Interviewer: The target is the ABC-type transport auxiliary lipoprotein component domain-containing protein from Skermanella: MAKFTWGLLLVIPLVAGCAETRPPPNLHVLSSLPRDAASGPGSPAAARGPVVGVEQANIPEYLDRPEIVVRTSANTLELTQGDRWGQRLQGDVTRVVADNLRGLLPSDNVFVLPLRRREMVAMTVGVDITSFERDASGNAVLNAYWTVLDGQTEAVRAGARARYVEPVEGEGADATVAAMTRTLASLSRDIAAGIKRAGSRK

The starting binder is a nanobody: EVQLVESGGGLVQPGRSLTLSCAASGFTSNILYMGWYRQAPGKQRELVAAIFGRNTRYADSVKGRFTISRDNAKNSIYLQMNSLRPEDTALYYCAAVEFGNDIKQYWGQGTQVTVSS

Predicted starting complex, target first:
């Protein structure tokens, strides 16, 4: 019976907070669509294709933070403690949209604005995110507006209000970010289609 | 019926200021993009300033002199034009983009701004 006190002493070493009080957070980034080596981008024609400028994406203030935001109900958000964005979400969204467009368009010349040679810009892409998080149903939800402007006249050539929903497949923040990545791919496909329609209407 | 109504144009001396207003009515969907364009005689219509969501954009020729603002409660945009020059003389148009099932762009009739001594 005195041997049971040894089990309690083993629990006491677990109170040995000599180790760090917290491990460093895991860092996450959004991903671009995989480049297909067999098609379009990287050809000599794509290298001379029209210049597309991408504006810095607008994100709501509640998303402008290092913590990954999760929606737990209509009016409630929670912040992850052990998982963070590896870079500012605004810049990461902008980069991924630009990278995706390079893979989706017959042009390699997709750049984040501003550019020195503004006169070379054929079209400008704008993205305004209204929500972008995992919801209580286990889906990543992206609500956004997007526009395509003529690069010279700045007349609106295409655009839409859009909502994208992707199931979060698996556990943890990695699965959430993967689903968010897929919503950005869907947004990028819609923008690319808009650019192609605007270009063919010359 | 959708309407964009510009006001506040007029004749002013160089170096003076003017405020343009554009009131929007009849929209049933979200208006994410609103802006000011201008057209001088014999020239193409050009962007002056625009608001897209929370972003603002200005033509290089007006940066630092003109300021666009939006009042969502009044469904209106404004253009504060400071340090006016003769080359700012133009017909100024309000434009808006409605994001419904389809994207639609609307134009006002314009308000004349004349900068002359």
């Amino acid at each position: 019976m005195a041997k049971f006190t040894w089990g309690l002493l083993l629990v006491i070493p677990l109170v040995a907070g000599c180790a760090e009080t917290r491990p460093p957070p895991n860092l996450h980034v959004l991903s671009s669509l995989p480049r297909d080596a067999a098609s379009g981008p990287g050809s000599p024609a794509a290298a001379r294709g029209p210049v597309v400028g991408v504006e810095q994406a607008n994100i709501p203030e509640y998303l402008d933070r290092p913590e990954i935001v999760v929606r737990t109900s209509a009016n409630t958000l929670e912040l992850t403690q052990g998982d963070r964005w590896g870079q500012r979400l605004q810049g990461d969204v902008t980069r991924v949209v630009a990278d995706n467009l390079r893979g989706l368009l017959p042009s390699d010349n997709v750049f984040v604005l501003p550019l020195r040679r503004r006169e070379m810009v054929a079209m400008t892409v704008g993205v305004d995110i209204t929500s972008f998080e995992r919801d209580a149903s286990g889906n990543a939800v992206l609500n956004a507006y997007w526009t395509v402007l003529d690069g010279q006249t700045e007349a609106v050539r295409a655009g839409a209000r859009a909502r994208y929903v992707e199931p979060v497949e698996g556990e943890g923040a990695d699965a959430t970010v993967a689903a968010m990545t897929r919503t950005l791919a869907s947004l990028s496909r819609d923008i690319a289609a808009g650019i192609k329609r605007a270009g063919s209407r010359k | 019926e959708v309407q964009l109504v510009e006001s506040g144009g007029g004749l002013v001396q160089p170096g003076r200021s003017l405020t343009l207003s554009c009131a929007a009515s009849g929209f049933t969907s979200n208006i994410l993009y609103m802006g000011w364009y201008r057209q001088a005689p014999g020239k193409q219509r050009e962007l002056v300033a625009a608001i897209f969501g929370r972003n603002t954009r200005y033509a290089d020729s007006v940066k630092g002199r003109f300021t666009i603002s939006r009042d969502n409660a009044k469904n209106s945009i404004y253009l504060q034009m400071n340090s006016l020059r003769p080359e700012d003389t133009a017909l100024y148009y309000c434009a808006a983009v409605e994001f419904g099932n389809d994207i639609k762009q609307y134009w006002g009739q314009g308000t004349q701004v004349t900068v002359s001594s």

Where do they meet?

Designer: On target strands carrying D128, Y145, T147 and G159, and loops carrying E55, E154 and V156. The nanobody brings all its binding loops, CDR1 to CDR3, and some framework. Numbering is sequential along each chain, not by an antibody scheme. Every structure and binding change here is a computational prediction, unconfirmed by measurement.

Interviewer: Each trial alters the best design so far, the parent sequence. Does N to I at position 101 leave binding intact?

Designer: Yes, predicted binding is essentially untouched. Neither side chain makes lasting contact with the target from this CDR3 position, which may be why trading polar for hydrophobic matters little. The parent sequence stays.

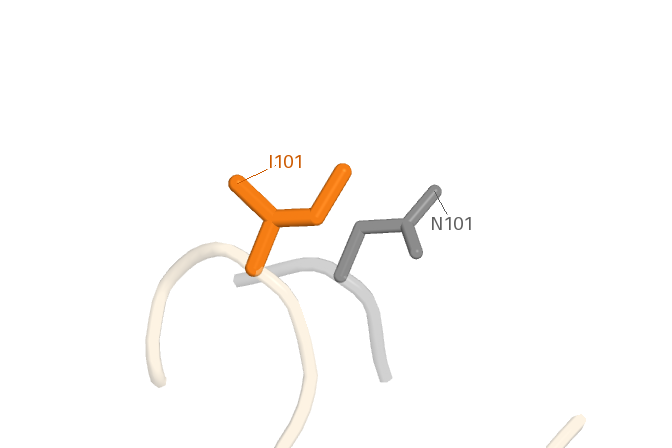
N to I at binder position 101, old side chain gray and new orange, with target residues, blue in close-ups, too distant to appear. Only one of the repeated predictions is pictured each time, with dashes for its possible hydrogen bonds; the description keeps to bonds found in a majority of the models.

Interviewer: What is the net effect of R to Q at position 54?

Designer: No net effect is predicted, so arginine stays. In CDR2, it hydrogen-bonds to the backbone of target I59, whereas glutamine only grazes target Y145. The binder shifts: its R57 gains a salt bridge with target D128, while its L47 leaves target E154. Those changes may cancel out.

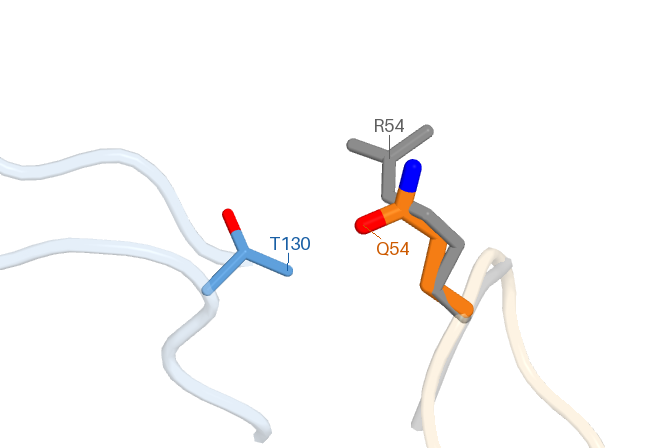
R to Q at binder position 54, with target T130.

Interviewer: Does N to L at position 55 enhance binding?

Designer: No, computed binding is unaltered. This CDR2 asparagine rests against target N58, while leucine lies against target D128, T130 and Y145, and binder I103 loses contact with target G159. It looks like an even exchange, and it isn't kept.

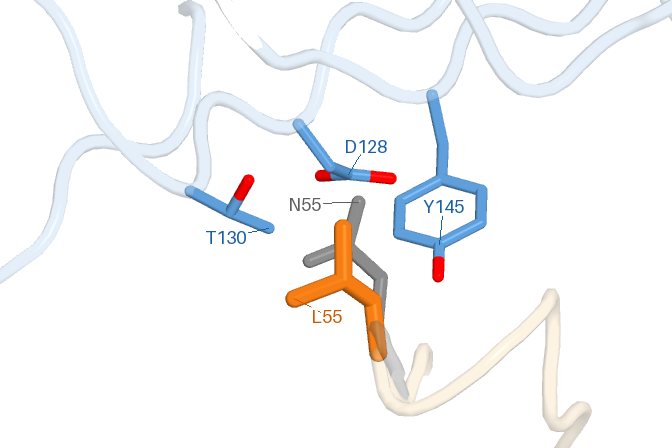
N to L at binder position 55, with target D128, T130 and Y145.

Interviewer: Does N to M at position 55 leave affinity intact?

Designer: Yes, predicted affinity is intact. Methionine settles against target D128 instead of N58. The position seems to tolerate hydrophobic side chains without profiting from them, and asparagine stays.

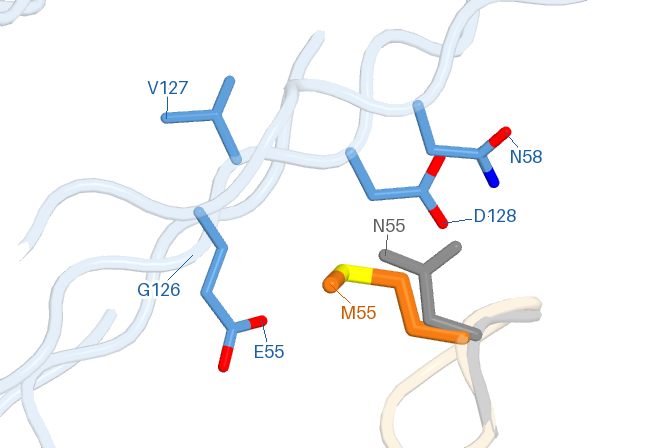
N to M at binder position 55, with target E55, N58 and D128.

Interviewer: What follows from L to F at position 32 together with Q to M at position 105?

Designer: Nothing, by prediction. In CDR1, phenylalanine covers target D128 and Y145 just as leucine does. In CDR3, methionine only brushes target V156, which glutamine sits against. Neither substitution is carried forward.

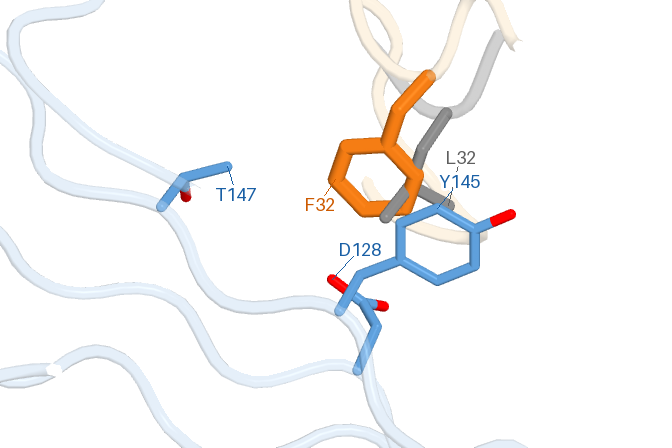
L to F at binder position 32, with target D128, Y145 and T147.

Interviewer: With G to A at position 53, does the binder hold on any differently?

Designer: Yes, it is predicted to hold on better. This CDR2 glycine hardly reaches target D128, whereas alanine sits against target Y145, and binder R57 gains contact with target L149. The added methyl group plausibly fills space beside the tyrosine, and alanine may also make the loop less flexible. This becomes the parent sequence.

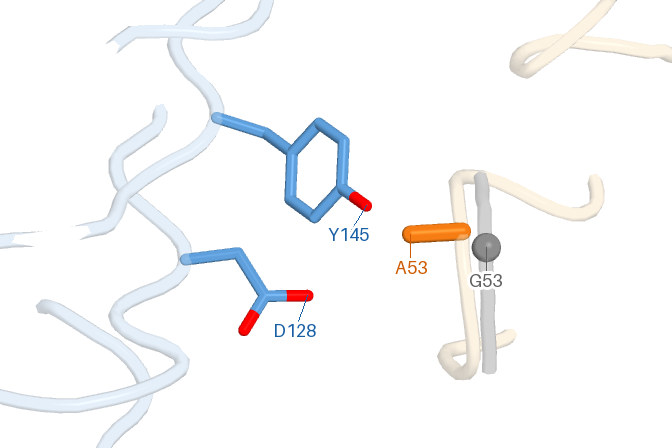
G to A at binder position 53, with target D128 and Y145.

Interviewer: Does F to Y at position 99 leave binding intact?

Designer: No, it severely impairs predicted binding. This CDR3 phenylalanine lies across target T147, V156, G159 and A160, small or aliphatic residues that suit a nonpolar ring. With tyrosine, the binder cannot be placed reliably, so there are no new contacts to read. Perhaps the added hydroxyl lacks room or a hydrogen-bond partner. Phenylalanine stays.

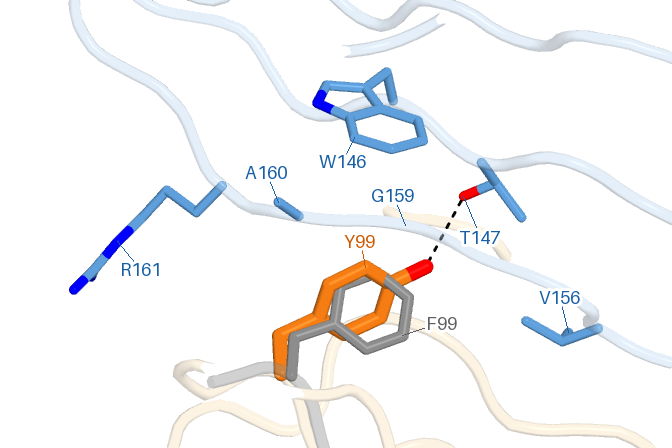
F to Y at binder position 99, with target T147, V156, G159 and A160.

Interviewer: What is the net effect of R to S at position 57?

Designer: A large net loss in predicted binding. This CDR2 arginine forms salt bridges with target E55 and E154 and leans on target L149. The serine variant has no dependable modelled position on the target, plausibly because a short, neutral side chain cannot pair with those glutamates. Arginine stays.

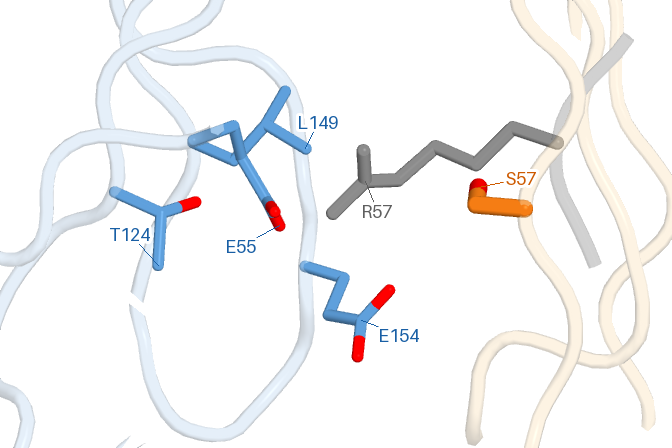
R to S at binder position 57, with target E55, L149 and E154.

Interviewer: Does Q to T at position 105 enhance binding?

Designer: Yes, it enhances computed binding and enters the parent sequence. Glutamine at this stage only skims target V156, and so does threonine, so the contacts don't explain the gain.

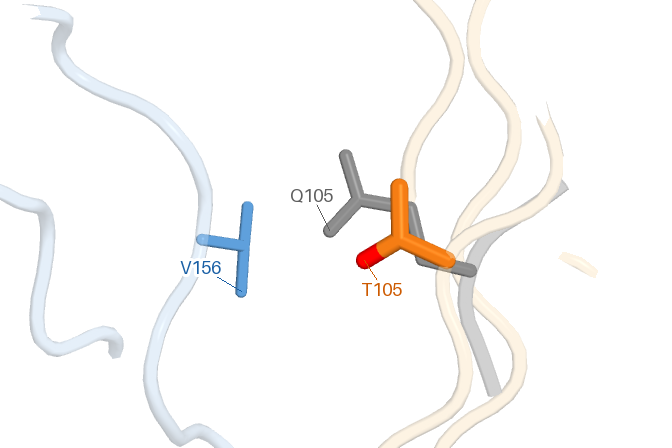
Q to T at binder position 105, with target V156.

Interviewer: Does R to K at position 57 leave affinity intact?

Designer: No, predicted affinity drops. Lysine keeps the salt bridges with target E55 and E154 but loses the contact with target L149. Charge alone seems insufficient: arginine's longer side chain and flat guanidinium group probably supply useful packing too. The parent sequence is unchanged.

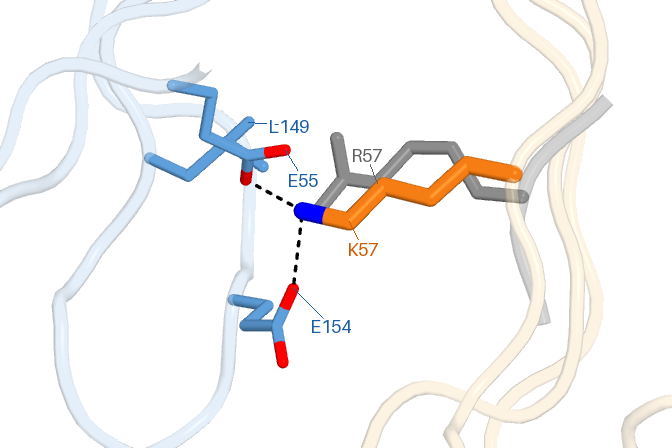
R to K at binder position 57, with target E55, L149 and E154.

Interviewer: Describe the consequence of F to I at position 52.

Designer: Decline, as computed. In the parent sequence this CDR2 ring lies along target Y145, W146 and T147. Isoleucine makes only glancing contact with target D128, Y145 and T147. Elsewhere, binder N55 picks up target N58 and binder F99 picks up target T147, while binder I103 leaves target R157. The looser fit against the strand may be the cost, and the substitution is dropped.

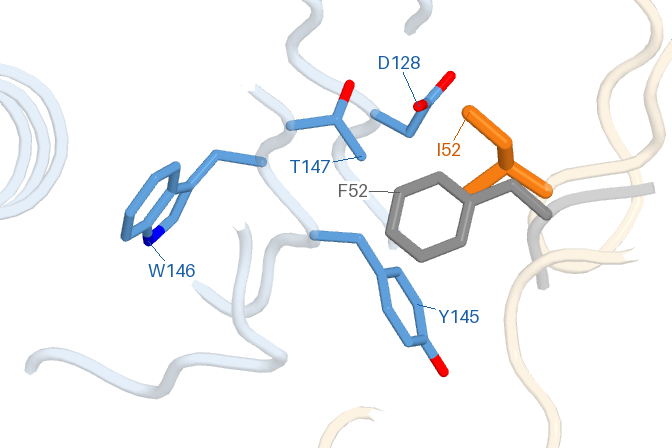
F to I at binder position 52, with target D128, Y145, W146 and T147.

Interviewer: With Y to L at position 33 and R to N at position 57, does the binder hold on any differently?

Designer: Yes, it is predicted to lose much of its hold, and no trustworthy complex emerges. In the parent sequence, CDR1's Y33 rests on target V156, while binder R57 engages target E55, E154 and L149. Losing that charge is a likely cause, given the serine result, but the leucine's share is unknown. Neither is kept.

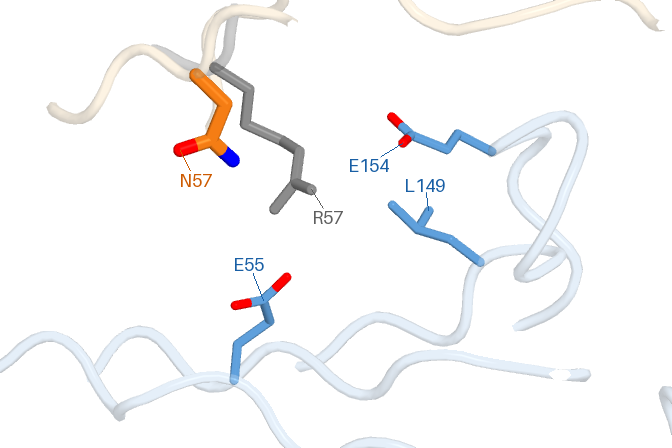
R to N at binder position 57, with target E55, L149 and E154.

Interviewer: Does F to Q at position 99 leave binding intact?

Designer: No, modelled binding is badly impaired. Glutamine gives up the ring's contacts with target V156, G159 and A160, instead lying against target R161 and hydrogen-bonding to its backbone. Binder L32 now meets target G159 and A160, and binder I103 trades target V156 for G159. A new hydrogen bond apparently cannot replace the nonpolar ring, so phenylalanine stays.

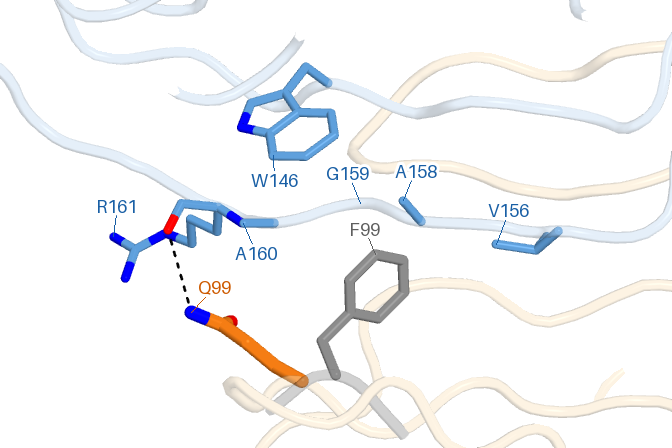
F to Q at binder position 99, with target V156, G159, A160 and R161.

Interviewer: What is the net effect of Y to M at position 33 with F to V at position 52?

Designer: A predicted net loss, so neither is kept. Methionine preserves tyrosine's contact with target V156. Valine meets target D128 and Y145 but misses the ring's other partners, W146 and T147. Binder N55 exchanges its hydrogen bond to target D128 for contact with N58, binder Y37 leaves target A155, and binder F99 gains target T147. Neither substitution can be blamed alone.

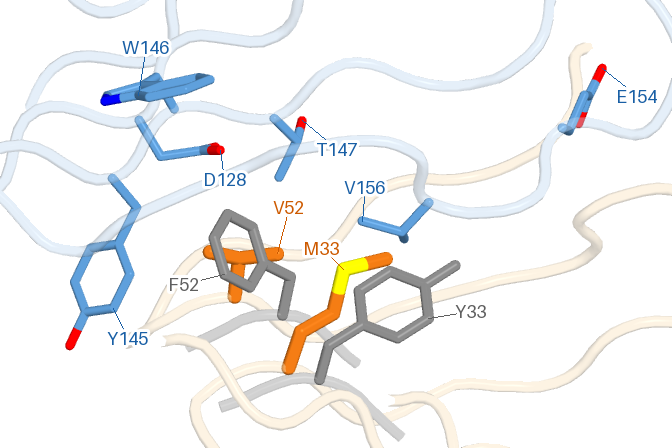
Y to M at binder position 33 and F to V at position 52, with target D128, Y145, W146, T147 and V156.

Interviewer: Does M to V at position 34 with F to L at position 52 enhance binding?

Designer: Yes, predicted binding is greatly enhanced, and both join the parent sequence. Position 34, in CDR1, has no persistent target contact with either side chain. Leucine keeps target Y145 but gives up W146 and T147, while binder F99 gains T147. That gain also appears with isoleucine and valine at 52, so the contacts don't account for the improvement. Leucine, which branches farther from the backbone than they do, may fit better, or V34 may adjust the loop from within. The credit belongs to the pair.

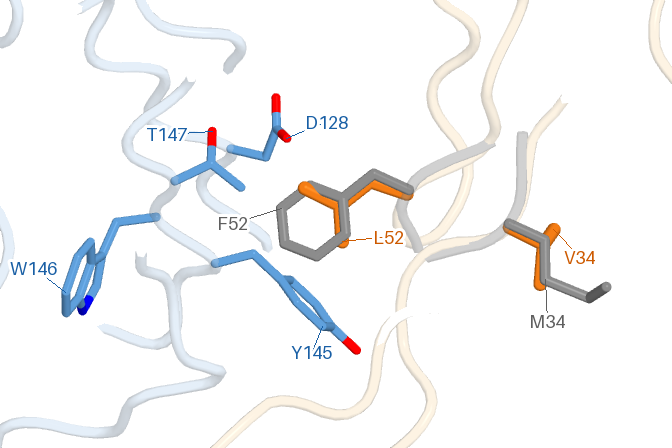
M to V at binder position 34 and F to L at position 52, with target D128, Y145, W146 and T147.

Interviewer: Do G to I at position 100 and D to Y at position 102 leave affinity intact?

Designer: No, expected affinity drops sharply. In CDR3, the glycine lightly touches target G159, and the aspartate forms a salt bridge with R201 on a target helix. Neither replacement keeps in contact with the target. Binder L52 also loses target Y145, though binder I103 gains target G159. The missing charge pair, the loss of glycine's flexibility, or both could be responsible. The parent sequence stays.

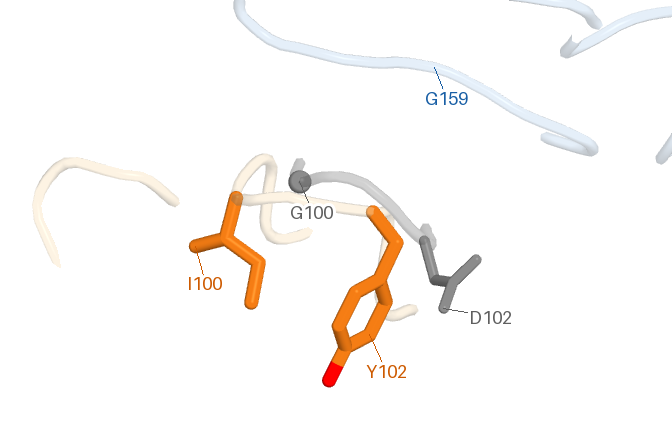
G to I at binder position 100 and D to Y at position 102, with target G159.

Interviewer: Which design comes out best overall?

Designer: The one with M to V at position 34, F to L at position 52, G to A at position 53 and Q to T at position 105. It is predicted to bind far better than the start, with a confidently modelled interface. Its sequence is: EVQLVESGGGLVQPGRSLTLSCAASGFTSNILYVGWYRQAPGKQRELVAAILARNTRYADSVKGRFTISRDNAKNSIYLQMNSLRPEDTALYYCAAVEFGNDIKTYWGQGTQVTVSS

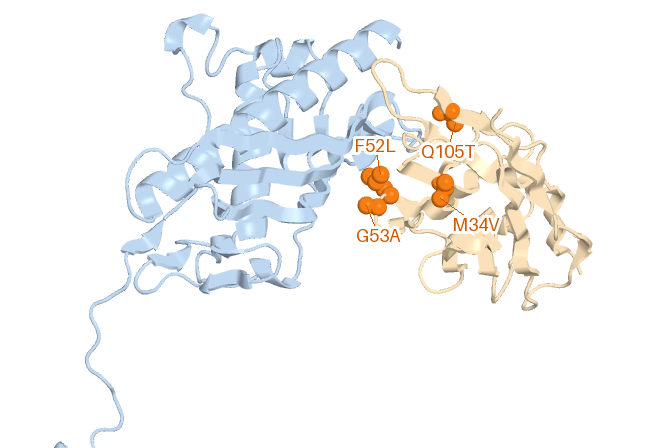
The whole final complex, target pale blue and binder pale orange, with side chains that differ from the start as orange spheres.

Interviewer: So what does this target want from a binder?

Designer: The predictions favor nonpolar packing on its strands, supported by charge pairs. The clearest preferences are arginine at binder position 57, reaching target E55, E154 and L149, and phenylalanine at 99, over target T147, G159 and A160. Against target Y145 they favor alanine at 53, and leucine at 52 when accompanied by valine at 34. Threonine is favored at 105, for unclear reasons.

The final model also places binder Y33, V97 and I103 around target V156, with hydrogen bonds from binder Y37 to the backbone of target E154 and from binder N55 to target D128. Binder D102 pairs with target R201.

The predictions argue against shortening or neutralizing binder R57, adding polarity at 99, putting isoleucine or possibly valine at 52, and replacing G100 and D102 together with bulky residues.